# Side-chain replacements in a minibinder for a prevent-host-death protein

A methionine, long, flexible and nonpolar, stands out in the last helix of the target, a prevent-host-death protein from a Lentisphaerota bacterium. The binder is a 74-residue miniprotein. All structures and outcomes here come from prediction, not measurement, and real binding may differ.

Target sequence: MSLISVQDVKRKGMSVVDAALKDGPVQLVRSNRAEYVVLSTKDYQELIDDLSEARLEASMRDLQAGRVRRGTAAKLMADLVEAP

Starting binder: SLSDMRIEAELKDGKVERLRIYGPGPEAKAISENSDVIIELAKKNKAVDRLLKMAAAGELPPENLVEHVKKIVH

Predicted starting complex, target first:
């Protein structure tokens, strides 16, 4: 994971971040701390898609093994609607 | 029971656009009354879209659909 100081971004502009993003995620360092992680929108969406597929596969394995939480349908839907 | 519920999916451009849910019981009612939420999640999440297609094709028990959706998005 590449490290770039906020000061370098301030002096050189976003092009330094864009160039580093070609090699994966970038950490922005501010006050001796890696305060932020920067991803391209494409890389972020890929992480979300991969996580979602892994969660689906895990959920299907739980079902096949009988590890199901039935709950009331109303509660399950309420949980779904409230999930940020 | 597992054999009593059936789901049909209408597709637009290869993605689930509408669900129709048939069957007695609270799972069918909950999904039917809230299908617009599930469809909106499928528009944003390829795994939810694939799950709905699998359920409509009879590849998983439809009464577990909401539990799977919750695990995908949570």

Replacements are always in the binder. Each mutant is built on, and compared with, the best design so far, called the reference. The first reference is the starting binder, which has no reliably predicted position on the target.

## N45T + R50F + K71R

This mutant ranks worse. It changes a loop residue, swaps a charge in binder helix 2 for an aromatic ring and keeps a positive charge in helix 3. Neither design docks reliably, so no contacts explain the difference.

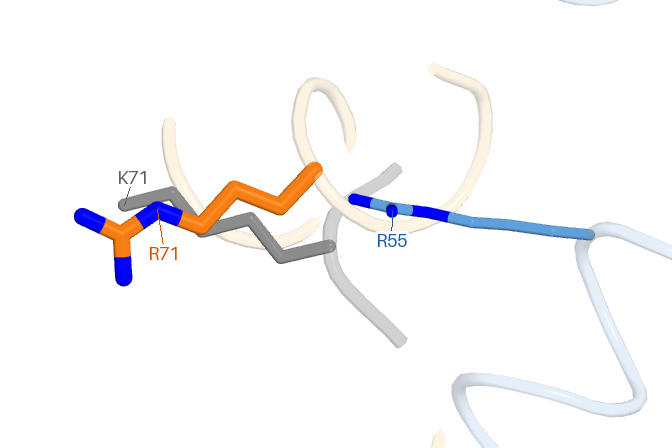
K71R near target R55, with the old binder overlaid on the new pose; in all close-ups the old side chain is gray, the new one orange and target residues blue. In every panel, a dashed line is a polar contact in that particular model; only those that persist from model to model count as bonds in the text.

## K46E + P61R + E67M

These replacements are expected to hurt. They reverse a charge in helix 2, remove a rigid loop proline and make a helix 3 position nonpolar. The binder's placement remains uncertain, leaving the cause open.

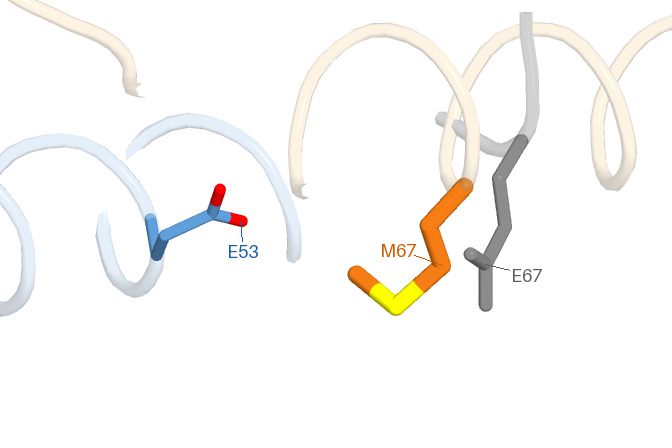
E67M near target E53, with the old binder overlaid on the new pose.

## E67R + I72E

The pair ranks worse. Helix 3 has one charge reversed and loses a hydrophobic side chain to an acid. Again there is no dependable interface to interpret, and the starting binder stays the reference.

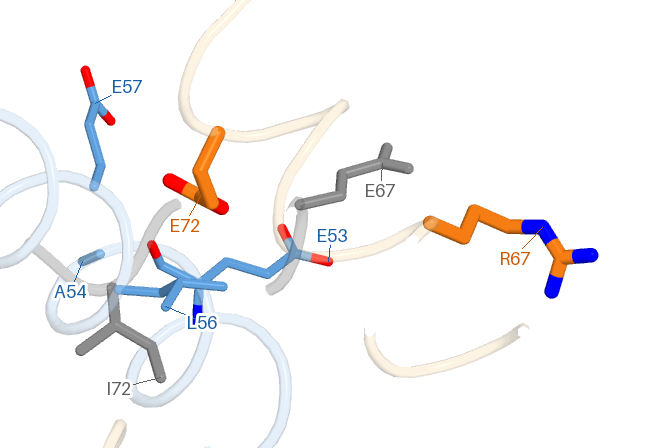
I72E and E67R near target E53, A54, L56 and E57, with the old binder overlaid on the new pose.

## L2S + K70T

This mutant is predicted to be advantageous and becomes the reference. A credible complex now appears. Binder S2, near the N terminus, makes no consistent contact, while T70 in helix 3 grazes target R69, L76 and L80. A short, uncharged threonine may suit these leucines and the nearby positive charge better than lysine does, although L2S could also contribute.

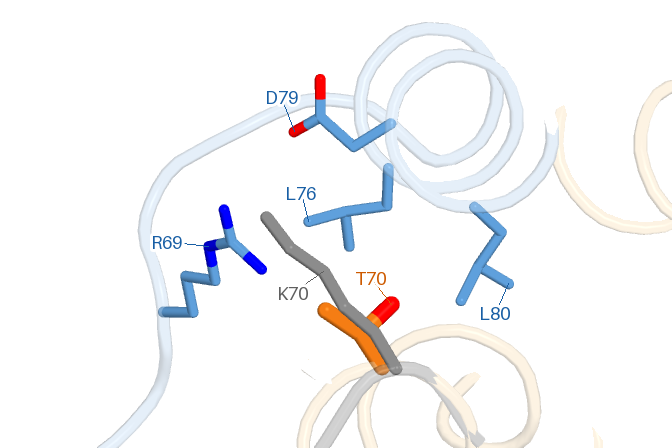
K70T with target R69, L76, D79 and L80.

## A47Y + H68Q + K71Y

The combination ranks far worse, and the docking becomes unreliable. In the reference, binder A47 rests against target S52, E53 and L56. Binder H68 hydrogen-bonds to target S59 and lies against M60 and L63, while binder K71 touches target S59 and forms a salt bridge with D62. The tyrosines may crowd the interface, and glutamine lacks histidine's flat ring, but these effects cannot be separated.

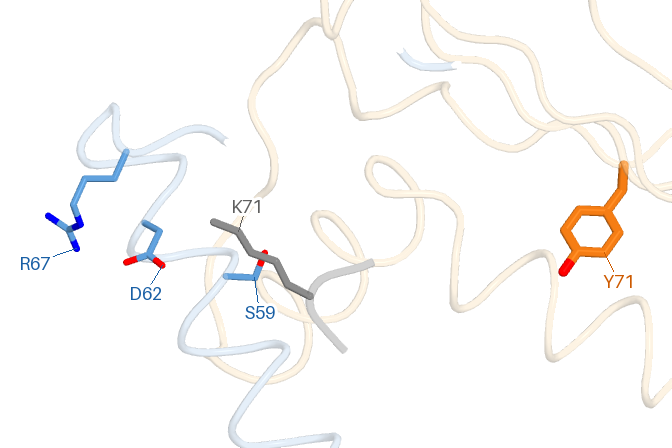
K71Y with target S59, D62 and R67, overlaid on the reference pose.

## A47L + V66I

Both replacements are modest enlargements, yet together they are predicted to be severely damaging. Binder A47 faces the target helix around L56, and binder V66 meets target L76 and M77. The mutant has no trustworthy placement, which suggests that hydrophobic bulk alone is not enough and that shape matters at one or both positions.

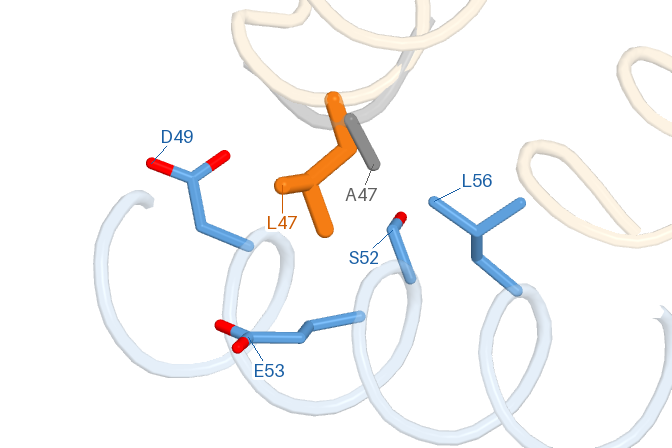
A47L with target D49, S52, E53 and L56.

## A47I + E67R

This pair ranks better and is carried forward. Binder I47 keeps alanine's contacts with target S52 and L56, but not with E53. Binder E67 lies against target V68 and R69 and hydrogen-bonds to the R69 backbone, whereas the new arginine lies against V68 and L76, plausibly using its long hydrocarbon stem.

The rest of the interface shifts too. Binder I31 reaches target M77, binder A30 moves from target A73 to A74, and binder H74 gains a hydrogen bond to the target D79 backbone. Binder H68 loses target L63, and binder K71 loses its salt bridge. Neither replacement can take sole credit, and the earlier result with E67R may reflect its partner I72E or the different background.

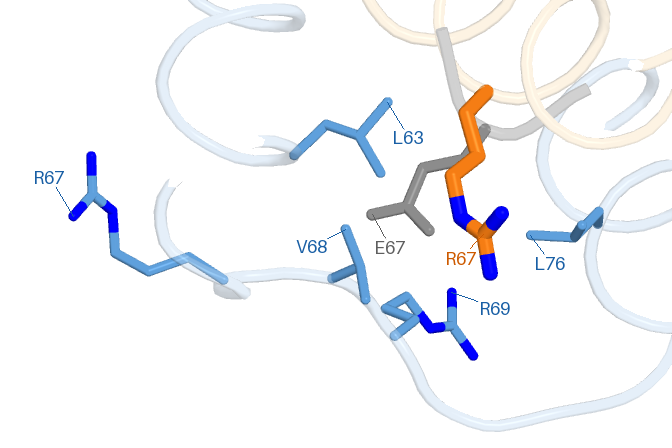
E67R with target L63, R67, V68, R69 and L76.

## I31P + V73Y

A large drop in rank follows these replacements, along with the loss of a defined complex. Binder I31 in helix 1 normally covers target A73 and M77, while binder V73 only brushes target R55 and L80. Proline may distort the helix, and tyrosine may be too large for valine's place.

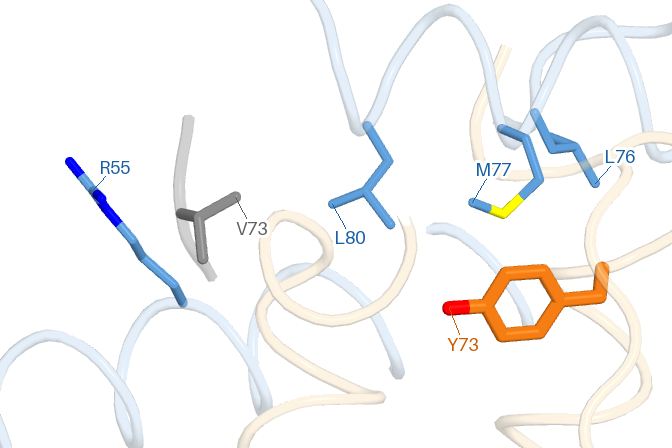
V73Y with target R55, L76, M77 and L80, overlaid on the reference pose.

## A30M + R67V

This mutant is expected to hurt badly and cannot be placed with confidence. Binder A30 sits against target A74, where methionine may not fit. Valine is also much shorter than binder R67 and may fail to span target V68 and L76.

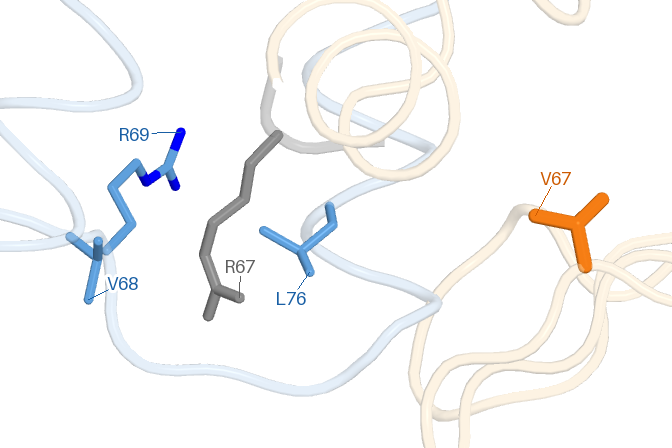
R67V with target V68, R69 and L76, overlaid on the reference pose.

## I38K + K46A

The two replacements rank far worse, with no dependable docking. One puts a charge where binder I38 touches the nonpolar target M77. The other removes the salt bridge from binder K46 to target D49. Either mismatch could account for the result.

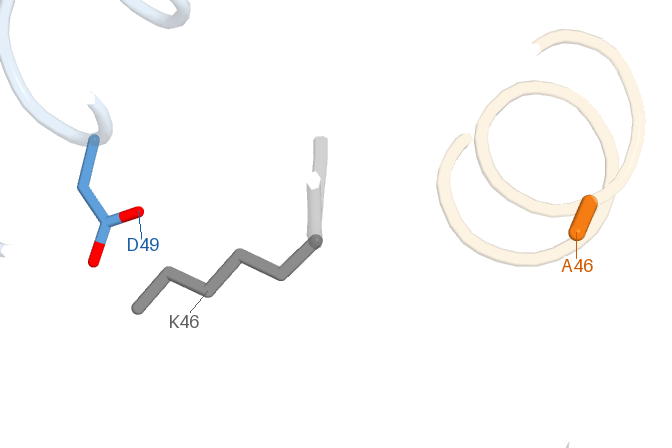
K46A with target D49, overlaid on the reference pose.

## N34G + I72V

Trimming these side chains is predicted to be strongly damaging, although the complex persists. Binder N34 lies against target M77 and V81, but glycine only skims M77. Binder V72 retains isoleucine's contacts with target S52 and L56 and its backbone hydrogen bond to R55. Elsewhere, binder I31 loses target M77 and binder R67 loses target V68.

The visible losses point toward N34G, which strips cover from the methionine and may loosen helix 1. A cost from the smaller valine is not excluded.

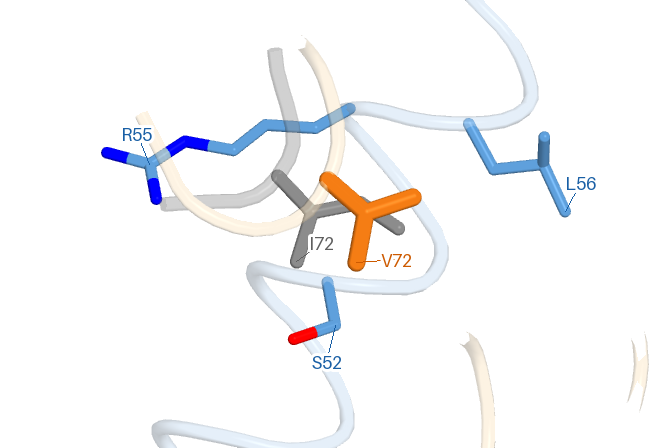
I72V with target S52, R55 and L56.

## K46E + L51F + N64I

This set ranks far worse and leaves the binder's position unresolved. Glutamate replaces the salt bridge to target D49 with a likely repulsion. Binder L51, which touches target L56, becomes a bulkier ring, and binder N64, beside target L63, becomes branched and nonpolar. The charge reversal is a plausible cause, but it is not tested alone.

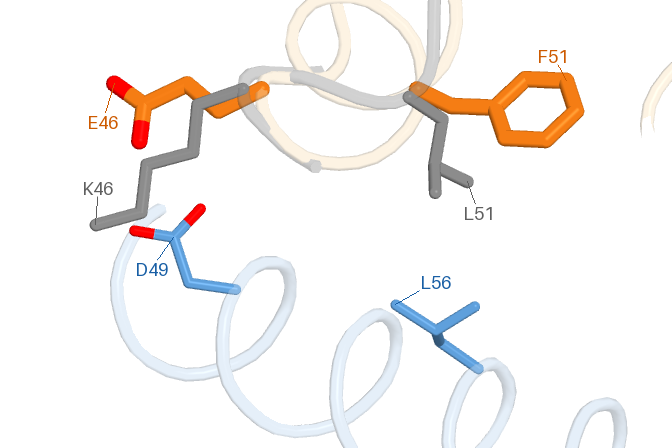
L51F and K46E with target D49 and L56, overlaid on the reference pose.

## A30M + R67L

Here the outcome is a much worse rank. Leucine should suit target V68 and L76 chemically, yet no reliable complex forms. This mutant and A30M + R67V both enlarge binder A30 and remove binder R67, so crowding near target A74 and loss of the arginine remain equally possible explanations.

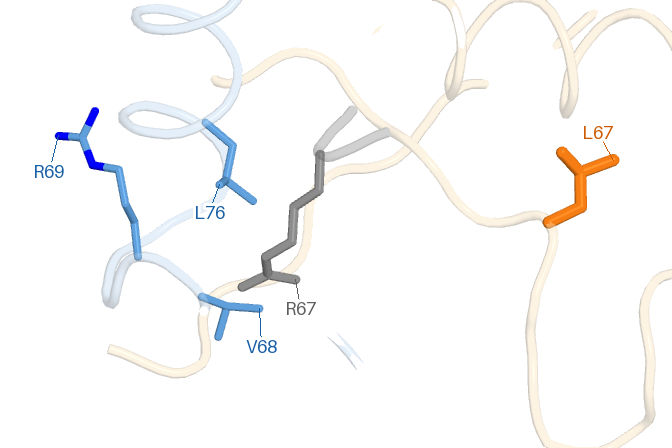
R67L with target V68, R69 and L76, overlaid on the reference pose.

## K46R + R50K + V66L

These conservative replacements are predicted to be tolerated, ranking about level with the reference, which stays in place. Binder R46 keeps the salt bridge to target D49 and touches Q45, but K50 loses arginine's salt bridge to target E53. Binder L66 adds target A73 to valine's contacts with L76 and M77.

Nearby, binder V37 replaces I31 against target M77, binder A30 returns from target A74 to A73, and binder R67 loses target L76. Gains and losses appear to cancel.

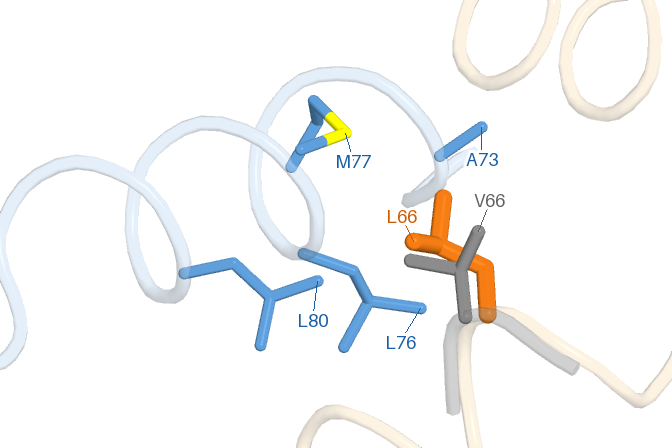
V66L with target A73, L76, M77 and L80.

## E27F + S35K + M54Q

This mutant is expected to help and becomes the reference. Binder E27 in helix 1 touches target A73, while phenylalanine reaches both A73 and L76, offering a nonpolar ring to a nonpolar surface. Binder P26 now also meets target A73, and binder A30 leaves target A74 for A73 and M77, though binder I38 loses M77.

Binder positions 35 and 54 make no lasting target contact before or after. E27F is therefore the likeliest source of the gain, although the other two could act through the fold.

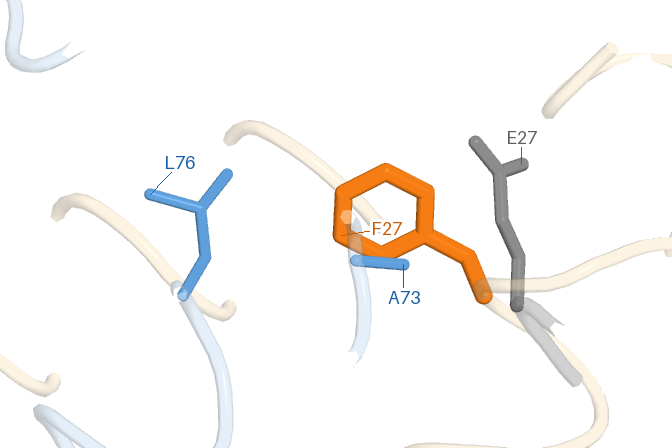
E27F with target A73 and L76.

## A30P + I47V

The pair is predicted to be highly damaging, and the docking is no longer credible. Proline may disrupt helix 1 where binder A30 meets target A73 and M77. Valine shortens binder I47 where it touches target S52 and L56. Their separate costs are unknown.

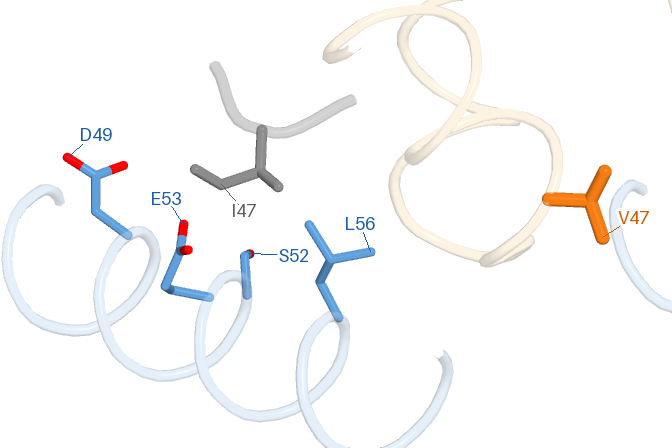
I47V with target D49, S52, E53 and L56, overlaid on the reference pose.

## The resulting design

The best design carries L2S + E27F + S35K + A47I + M54Q + E67R + K70T. It ranks far better than the start and has a confidently predicted interface.

Final binder: SSSDMRIEAELKDGKVERLRIYGPGPFAKAISENKDVIIELAKKNKIVDRLLKQAAAGELPPENLVRHVTKIVH

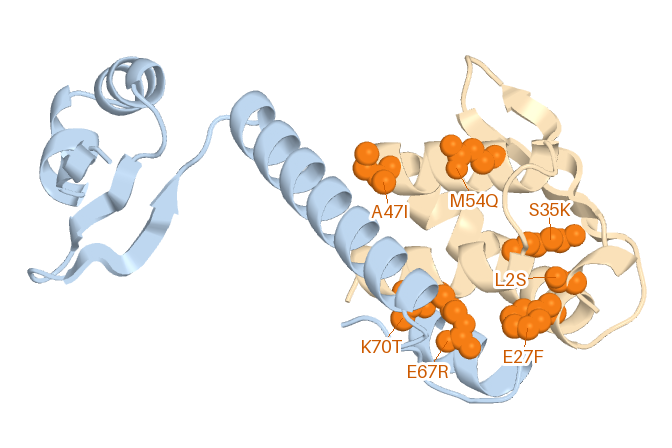
The whole final complex, with the target pale blue, the binder pale orange and side chains that differ from the start as orange spheres.

## What the target wants

The predictions favor close, mostly nonpolar cover for the target helix bearing A73, L76, M77, L80 and V81. The binder supplies an aromatic F27, a small A30, aliphatic I31, V66 and V69, and the polar but well-placed N34 and T70. Beyond that helix, binder H74 hydrogen-bonds to the backbone of target D79 and L80.

On the neighboring target helix, L56 is best served by aliphatic side chains, here binder I47, L51 and I72. Binder H68 lays its ring across target L56, M60 and L63 and hydrogen-bonds to S59, while binder N45 hydrogen-bonds to target S52. Positive side chains at binder 46 and 50 match target D49 and E53, with lysine or arginine serving at 46. The long binder R67 spans target V68 and L76 and hydrogen-bonds to the R69 backbone.

The predictions argue against proline or glycine at binder 30, 31 and 34, extra bulk at 30, a charge at 38, and losing the positive charge at 46. They also caution that similar hydrophobic residues may not be interchangeable at 47. Because every mutant combines replacements, each of these warnings is an inference.